Student: The target is the LprI-like N-terminal domain-containing protein, a lysozyme inhibitor-like protein from Bacteroidota, and the binder is an antibody Fv with one heavy-chain and one light-chain variable domain.
Target sequence: MAQRMKIDNTIVGMNKAIQEMSSAYDQLLNKYYNRLLKLLKPQDKATLVTTQKDWLQFRDTESKLIRTLSKDEYSGGGTIKSNIITSSYADLVVKRCIDIFNYYNNIVQSSK
Starting binder, heavy chain then light chain: VH: EVQLVQSGAEVKKPGESLRISCKGSGYWYYHYYISWVRQMPGKGLEWMGRINLLFGKANYSPSFQGHVTLSADKSISTAYLQWSSLKASDTAIYYCARHPGMGLLDGESWGQGTLVTVSS VL: DIQMTQSPSSLSASVGDRVTITCRASQSIDYNVNWYQQKPGKAPKLLIYAAFIRESGVPSRFSGRLSGTDFTLTISSLQPEDFATYYCQQGDDDQSTFGQGTKVEIK

Structure prediction before any mutation:
């Protein structure tokens, strides 16, 4: 009883922490996306906007795939699958944020 | 493709409470923001606020802070706009719009609008 | 606290005319600007996002531009289906503001 309640609380606490991290990286991604967009010449902005729109689509369809693969028929169930789903979403946002920041930073560094 | 379906028209009296809903279909889930937009009769669009479906965090226009409450139930992909005490000046059409969270993709999907009429 | 001042509030035009609508931000802002078309009794429809990118299915006669704090929507050759009200919107993850709208009417 107590160990089951402790495990359940830990899973909930981990999900909240991961979601807060995702939210923070989402904000950073938006910040550096807009900074990168501002640096590009008008004819090149469309490439970045299109790529980001496609990434948002990928984020959503990949998240759907992960939820599909988390069904009992493929995984076995339980509250740990909610951590996998939440963590996988966070990984998508973090990776994209780092990639966009690096694109931005490479331009800034090469102009010095 | 996400489709937003809003609850039906409402006729209310001043001082009454009301909650209207905006439900997403498809793989609409908790990765999105929902904005609420007011359009008073014969007037333009007014941004009221936005809620993150994943975290339930709402941001309000200063004009609507304290007057309305935004909430969400991510288990059924639904956002809510709520008044605790309606005024006659709340008579308007209320739209919800989807925002996927990264930059300026607000308004790519809109609900059909909910007419709220507040009169004695 | 960014205000969007949209002008003109209305205009009359004929089919084939070039129409320009301006939205001015109260301070310098990024490319976080959308343009919407709204017909009576209908929800707004996204035309332009990121100040200059046409939404899928939007005809090439619609174009957007940003210069400083001025955002413009241009319809290069007005068509019968373009008589509507147009709105600009700016925003970020925290706040958003619409312009007052521009009604485009048949002359």
How does this starting design sit on the target?

Tutor: No confident placement is predicted for it, so none of its contacts can be named yet. Every structure and every change in binding discussed here is a computed estimate, and only experiments could confirm it. Residues are numbered straight along each chain, not by an antibody numbering scheme. The starting design is the first baseline; a variant replaces it only if it ranks higher.

Student: Begin with heavy-chain Tyr32, in the first heavy-chain loop, CDR-H1. What does mutating tyrosine 32 to arginine do?

Tutor: It is predicted to weaken binding, so the baseline stays as it is. The mutation trades an aromatic, uncharged side chain for a long, positively charged one. Neither version is placed confidently, so the contacts cannot say why the arginine does worse.

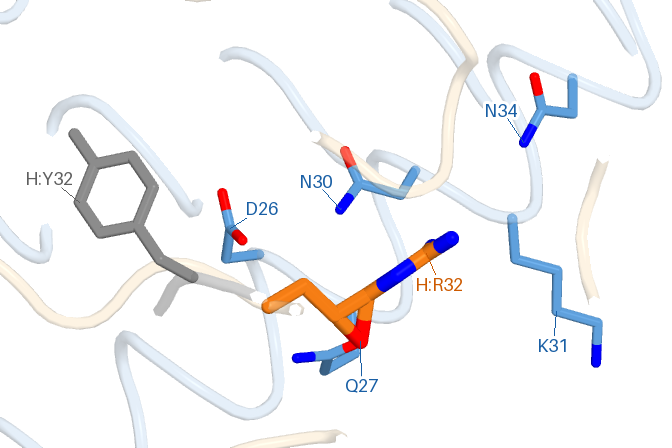
Heavy-chain tyrosine 32 to arginine, with the old side chain in gray, the new one in orange and target residues including Asp26, Asn30 and Lys31 in blue; the old binder is laid onto the new pose. In every panel, a dashed line is a polar contact in that particular model; only those that persist from model to model count as bonds in the text.

Student: Next is heavy-chain Gly101, in the third loop, CDR-H3. How does glycine 101 to valine fare?

Tutor: This variant ranks lower, and glycine stays. Valine adds a branched, greasy side chain where there was none. A lack of room for it is one possible reason, but with no confident placement before or after, that remains a guess.

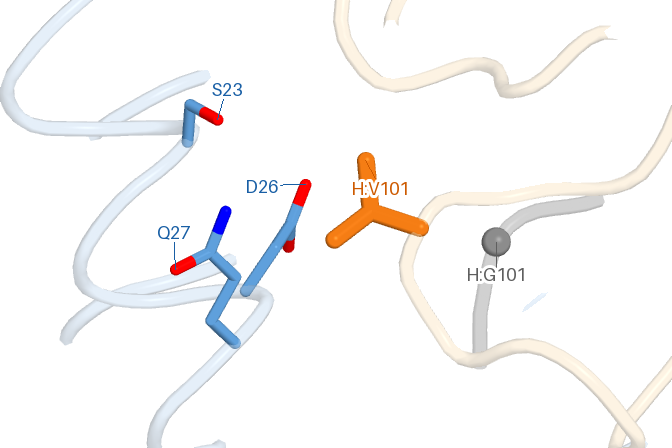
Heavy-chain glycine 101 to valine, drawn with target residues Ser23, Asp26 and Gln27.

Student: Heavy-chain Lys57 lies in the second loop, CDR-H2. What about lysine 57 to tyrosine?

Tutor: Predicted affinity rises, and the tyrosine variant becomes the baseline. The lysine has no contacts that can be read with confidence. Tyr57 is placed confidently, with a hydrogen bond to the target's Asp26 and its side chain against the target's Gln27. Tyrosine probably suits this spot because it offers both a polar hydroxyl and a broad ring.

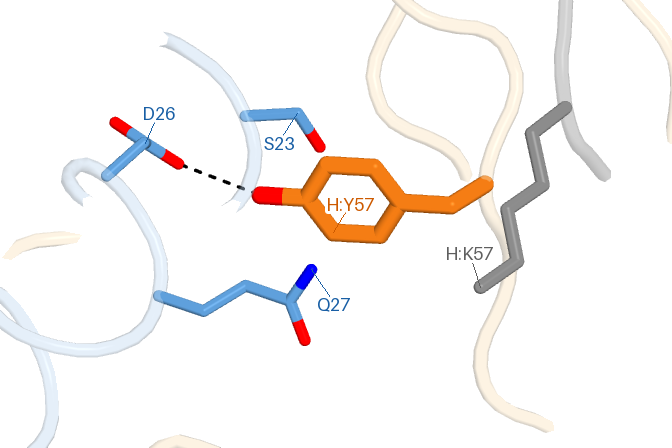
Heavy-chain lysine 57 to tyrosine, beside target residues Asp26, Gln27 and Ser23.

Student: Now three mutations together: heavy-chain tryptophan 28 to glutamine in CDR-H1, heavy-chain methionine 102 to histidine in CDR-H3, and light-chain tyrosine 31 to histidine in the first light-chain loop, CDR-L1. Where does that variant land?

Tutor: Level with the baseline, so none of the three is kept. Trp28 only grazes the target's Arg67, and Gln28 has no steady contact. Met102 lies against Leu29, Asn30, Gln52 and Leu56 of the target; His102 keeps much of that, and adds hydrogen bonds to Asp26, Asn30 and Arg59. On the light chain, Tyr31 rests on Pro42 and Lys45, while His31 reaches only Lys45. Elsewhere, heavy-chain His31 loses a hydrogen bond to Arg59 and light-chain Phe52 loses its packing on Ala46. Gains and losses may roughly cancel, though the individual effects cannot be separated.

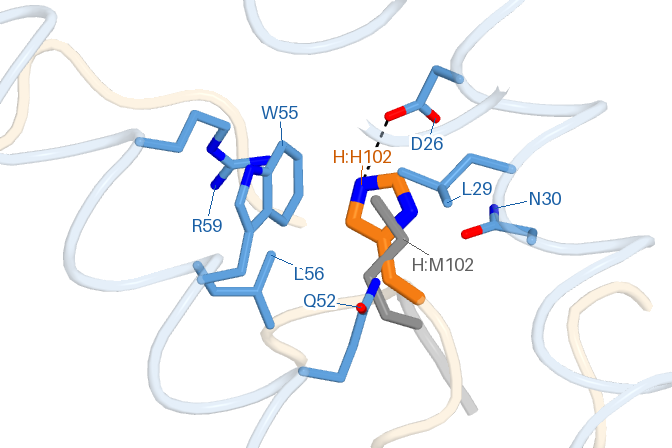
Heavy-chain methionine 102 to histidine, among target residues Asp26, Leu29, Asn30, Leu56 and Arg59.

Student: Back in CDR-H2, heavy-chain Phe55 lies against the target's Ser22 and Ser23. What happens with phenylalanine 55 to arginine?

Tutor: The variant is predicted to weaken binding, and Phe55 remains. Arg55 has no confident placement, so the ring's packing on the two serines has no visible replacement. The likely cost is the loss of an aromatic, water-avoiding surface in favor of a charged chain.

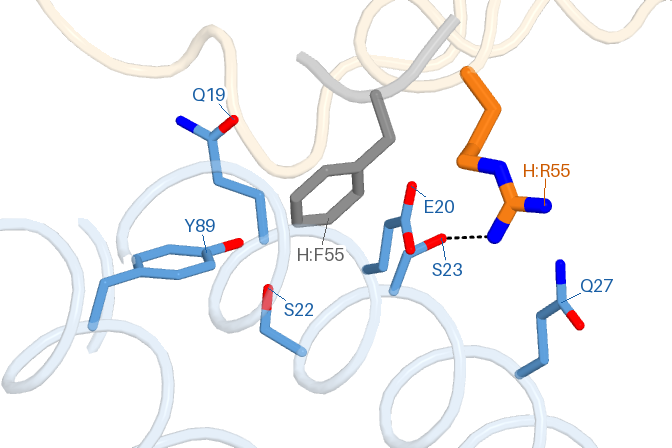
Heavy-chain phenylalanine 55 to arginine, near target residues Ser22, Ser23, Gln19 and Tyr89.

Student: Heavy-chain Tyr27 is at the start of CDR-H1. Does tyrosine 27 to threonine matter?

Tutor: Hardly: predicted affinity is about unchanged, and the baseline keeps its tyrosine. Neither residue holds a steady contact with the target in this comparison, which fits the flat result. Nearby, heavy-chain Tyr32 gains a hydrogen bond to the target's Asp60 while His31 loses one to Arg59.

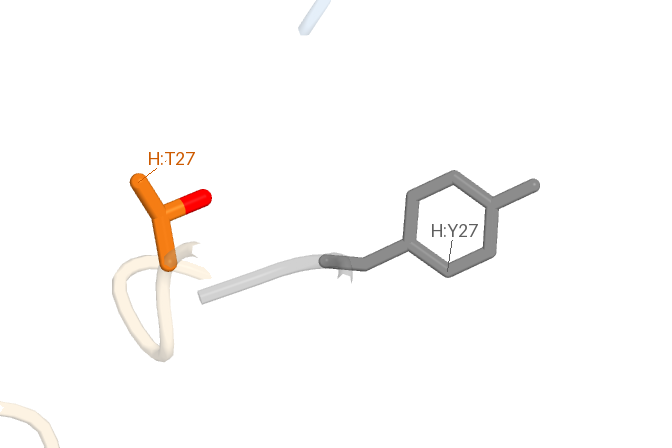
Heavy-chain tyrosine 27 to threonine, with the old binder laid onto the new pose and no target residue close enough to be drawn.

Student: Two heavy-chain mutations come next: tryptophan 28 to proline in CDR-H1 and methionine 102 to glutamine in CDR-H3. How does the pair rank?

Tutor: The pair ranks higher, and both mutations enter the baseline. Trp28 merely skims Arg67, whereas Pro28 packs on the target's Asp60, and neighboring Tyr27 now packs on Lys64. Gln102 keeps the backbone hydrogen bond to Asn30 that Met102 makes, but its side chain lies against Tyr33 and Gln52 instead of the wider set around Leu29 and Leu56. The side-chain hydrogen bond from His31 to Arg59 goes. A polar glutamine may suit the polar groups of Tyr33 and Gln52, but the pair was not split, so neither mutation can claim the gain.

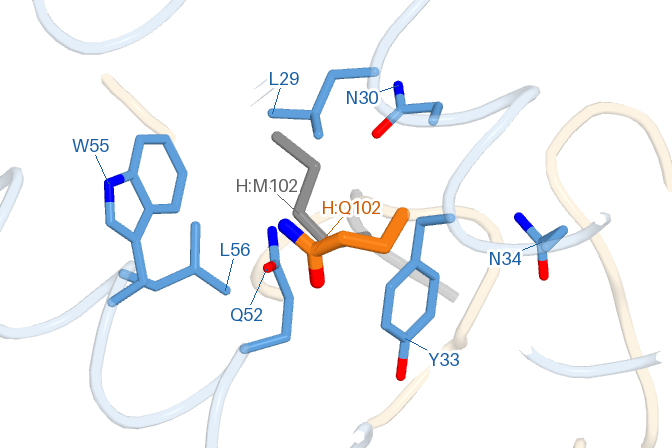
Heavy-chain methionine 102 to glutamine, surrounded by target residues Asn30, Tyr33, Gln52 and Leu56.

Student: Another trio: heavy-chain histidine 31 to asparagine in CDR-H1, heavy-chain aspartate 106 to glutamate in CDR-H3, and light-chain isoleucine 53 to phenylalanine in the second light-chain loop, CDR-L2. What is the outcome?

Tutor: Binding is predicted to strengthen, and all three carry forward. His31 packs on the target's Tyr89 and bonds to Arg59 through its backbone. Asn31 keeps that backbone bond, packs on Arg59, and adds hydrogen bonds to Asp26 and Tyr89. Asp106 has only a glancing contact with Lys53, and Glu106 has none that lasts. Light-chain Ile53 packs on Val49; Phe53 covers both Ala46 and Val49, plausibly because its ring is larger. Two contacts disappear: heavy-chain Pro28 on Asp60 and light-chain Tyr49 on Val49. How much each mutation contributes is unknown.

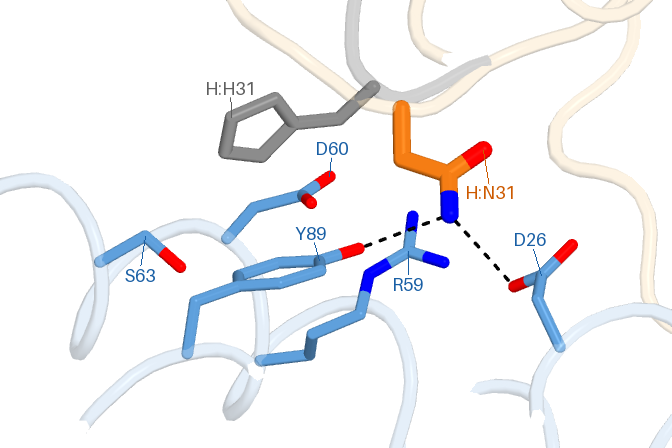
Heavy-chain histidine 31 to asparagine, facing target residues Asp26, Arg59 and Tyr89.

Student: Light-chain Asp30, in CDR-L1, rests on the target's Lys38. Its negative charge sits by a positive one. What does aspartate 30 to tyrosine do?

Tutor: Predicted affinity rises despite the lost charge, and Tyr30 joins the baseline. The tyrosine packs on Lys45 instead of Lys38. Contacts also appear on the heavy chain: Gln102 hydrogen-bonds to the target's Gln52, Leu104 packs on Gln52, and Leu105 packs on Lys53. The broad ring against a lysine's long chain may be worth more here than the aspartate's charge.

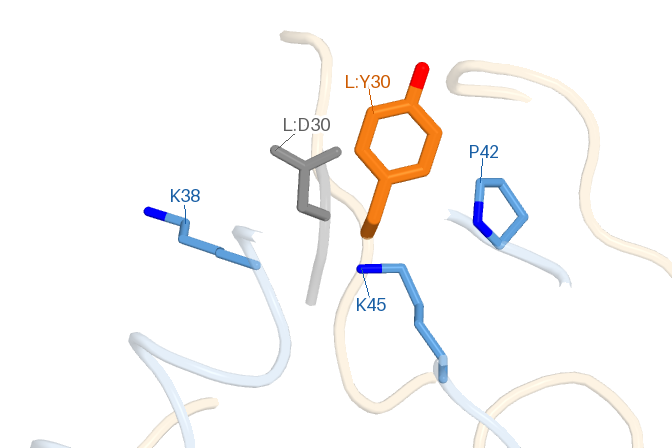
Light-chain aspartate 30 to tyrosine, by target residues Lys38, Pro42 and Lys45.

Student: Consider heavy-chain glycine 101 to tyrosine in CDR-H3, with light-chain tyrosine 31 to leucine in CDR-L1 and light-chain phenylalanine 53 to leucine in CDR-L2. How does this variant do?

Tutor: It ranks far lower, so the baseline is untouched. In that baseline, Gly101 lies close to Leu56 with little real contact, light-chain Tyr31 packs on Lys38, and light-chain Phe53 covers Ala46 and Val49. None of the three replacements is placed confidently. Added bulk at 101 and two lost aromatic rings are all plausible causes, and the variant cannot tell them apart.

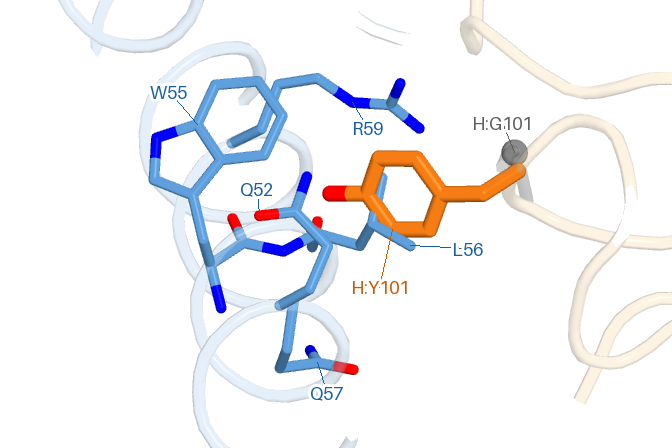
Heavy-chain glycine 101 to tyrosine, laid onto the earlier design's pose near target residues Gln52, Leu56 and Arg59.

Student: Now heavy-chain leucine 104 to glutamate in CDR-H3, together with light-chain tyrosine 31 to leucine. Which way does it go?

Tutor: Sharply down in predicted affinity, and neither mutation is adopted. Leu104 packs on Gln52, Lys53 and Leu56 of the target, while light-chain Tyr31 packs on Lys38. Neither new residue has a confident placement. Putting a charged glutamate where leucine meets Leu56 could be costly, but the loss of Tyr31 may matter as well.

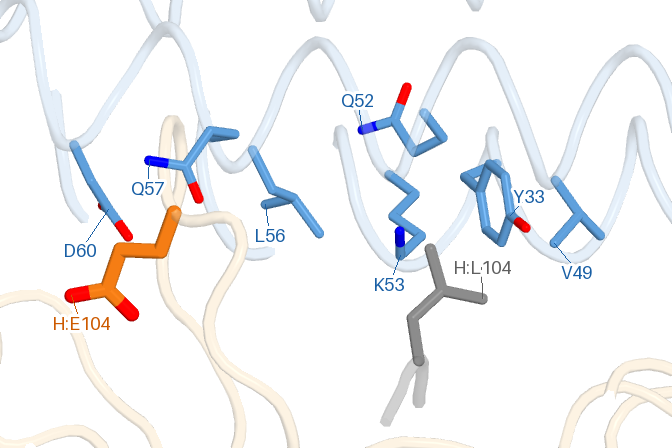
Heavy-chain leucine 104 to glutamate, laid onto the earlier design's pose with target residues Gln52, Lys53 and Leu56.

Student: Three more at once: heavy-chain tyrosine 57 to proline in CDR-H2, light-chain asparagine 32 to alanine in CDR-L1, and light-chain phenylalanine 52 to leucine in CDR-L2. What is predicted?

Tutor: Much weaker binding, leaving the baseline in place. Tyr57 has the most to lose, with its hydrogen bond to Asp26 and its packing on Gln27; proline has neither a hydroxyl nor an aromatic ring. Light-chain Asn32 sits loosely near Tyr33, Asn34 and Leu37, and light-chain Phe52 is only marginally in touch with Pro42. No replacement is confidently placed, and the three effects stay entangled.

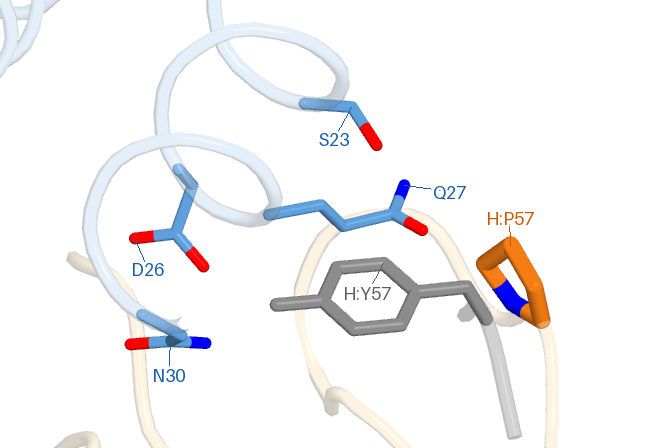
Heavy-chain tyrosine 57 to proline, laid onto the earlier design's pose beside target residues Asp26, Gln27 and Asn30.

Student: Heavy-chain Phe55 now packs on Ser22, Ser23, Asp26 and Tyr89. What about phenylalanine 55 to asparagine?

Tutor: This variant ranks far lower, and the phenylalanine stays. Asn55 is not placed with confidence, so none of those four contacts can be shown to survive. Asparagine is smaller, polar and not aromatic, so it probably cannot cover the same surface.

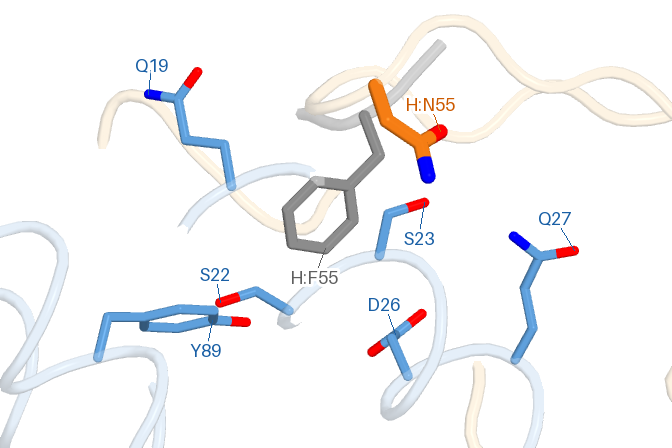
Heavy-chain phenylalanine 55 to asparagine, laid onto the earlier design's pose around target residues Ser22, Ser23, Asp26 and Tyr89.

Student: In CDR-H3, heavy-chain Pro100 packs on Leu56 and makes a backbone hydrogen bond to Arg59. Does proline 100 to leucine change the ranking?

Tutor: Not noticeably; the two rank about equal, and the baseline keeps proline. Leu100 has only loose contact with Leu56, Arg59 and Asp60, and the backbone bond to Arg59 is gone. Those losses would suggest a drop, so the contacts do not explain the level result.

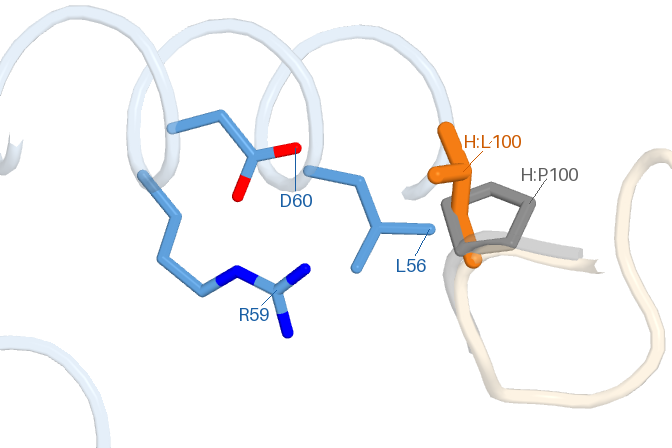
Heavy-chain proline 100 to leucine, next to target residues Leu56, Arg59 and Asp60.

Student: Heavy-chain Asn52, in CDR-H2, is just within reach of the target's Asp26. How does asparagine 52 to histidine turn out?

Tutor: It is predicted to strengthen binding, and His52 enters the baseline. Its own contact stays as slight as before. The changes are in CDR-H1: Tyr27 gains hydrogen bonds to the backbone of Asp60 and Lys64 and packs on Asp60, while Asn31 loses its hydrogen bonds to Asp26 and Tyr89 and its packing on Arg59. With contacts both won and lost, the cause of the gain stays unclear.

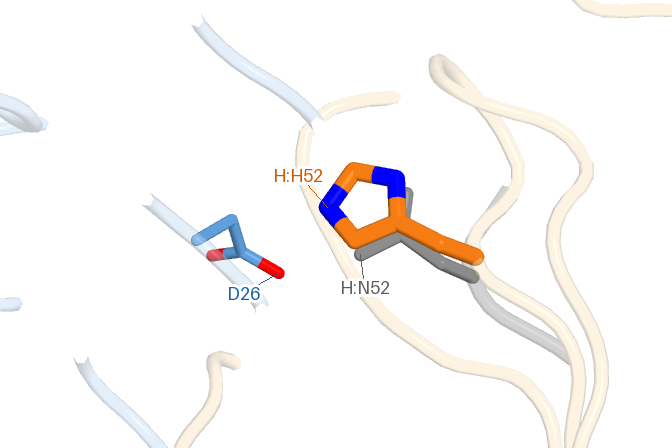
Heavy-chain asparagine 52 to histidine, with target residue Asp26.

Student: With His52 in place, phenylalanine 55 to asparagine on the heavy chain can be asked again. Is the answer the same?

Tutor: Yes, predicted affinity again falls by a large margin, and Phe55 is retained. This time Asn55 is placed confidently, with a hydrogen bond to Ser23 and packing on it. Phe55 packs on Ser22, Ser23 and Asp26. Heavy-chain Leu54 gains packing on Gln19, but Tyr27 loses its contacts with Lys64, and Pro28 its packing on Asp60. One new hydrogen bond apparently does not repay the lost aromatic surface.

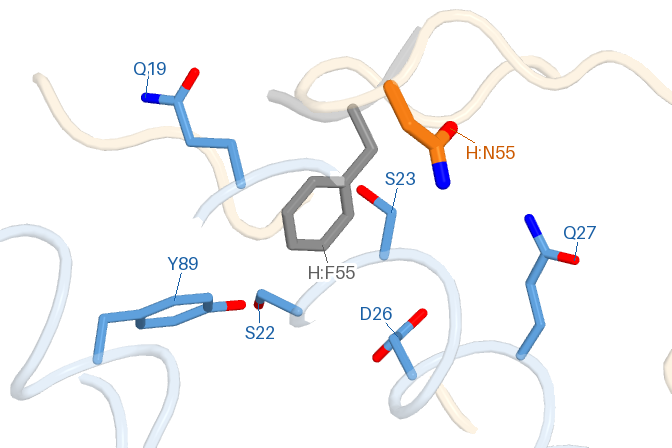
Heavy-chain phenylalanine 55 to asparagine in the His52 background, near target residues Ser22, Ser23 and Asp26.

Student: And heavy-chain glycine 101 to valine, also against this newer baseline?

Tutor: It ranks far lower, and glycine is kept. Gly101 sits near Leu56 with only slight contact, and Val101 has no confident placement. Since even this modest side chain is costly, space at 101 is probably tight.

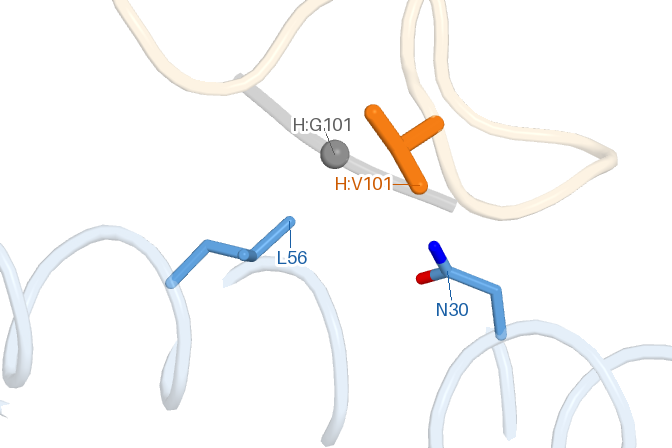
Heavy-chain glycine 101 to valine in the His52 background, with target residues Asn30 and Leu56.

Student: Which design stands as the overall best?

Tutor: The variant that added heavy-chain His52. It ranks far above the starting design, and its predicted interface is confident.
Final binder, heavy chain then light chain: VH: EVQLVQSGAEVKKPGESLRISCKGSGYPYYNYYISWVRQMPGKGLEWMGRIHLLFGYANYSPSFQGHVTLSADKSISTAYLQWSSLKASDTAIYYCARHPGQGLLEGESWGQGTLVTVSS VL: DIQMTQSPSSLSASVGDRVTITCRASQSIYYNVNWYQQKPGKAPKLLIYAAFFRESGVPSRFSGRLSGTDFTLTISSLQPEDFATYYCQQGDDDQSTFGQGTKVEIK

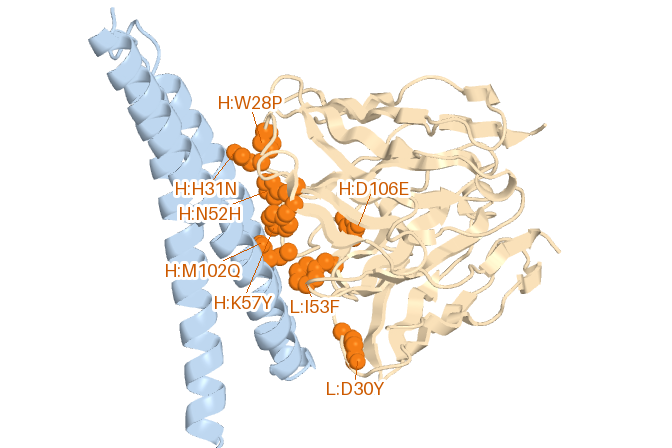
The whole final complex, with the target in pale blue, the binder in pale orange and the side chains that differ from the start as orange spheres.

Student: So what does this target want from a binder?

Tutor: The predictions favor an aromatic heavy-chain CDR-H2 against the helical surface around Ser22, Ser23, Asp26 and Gln27. Phe55 is the clearest case: arginine ranks lower there, and asparagine far lower in two backgrounds. At 57, tyrosine beats lysine on its own, pairing a hydrogen bond to Asp26 with packing on Gln27; proline appears only in a poor combination.

In CDR-H3, position 101 favors glycine. Valine loses twice, and tyrosine belongs to a variant that falls far. Beside it, Gln102 reaches Asn30 and Gln52 with hydrogen bonds, and Leu104 packs on Gln52 and Leu56. Polar at 102 and greasy at 104 look suitable, though both were tested only alongside other mutations. Position 100 tolerates proline or leucine.

In CDR-H1, keep arginine out of position 32. Tyr27 contacts Asp60 and Lys64 in the final design, but threonine matched it in an earlier background where it touched nothing, so its present worth is untested.

The light chain covers Ala46, Val49 and the lysines nearby. Tyrosine at 30 has direct support over aspartate. Aromatic residues at 31 and 53 seem sensible, since leucine appears at both only in variants that fall far, but those effects were never isolated. Above all, avoid trading the central aromatic rings for small polar or charged side chains, and avoid adding bulk at Gly101.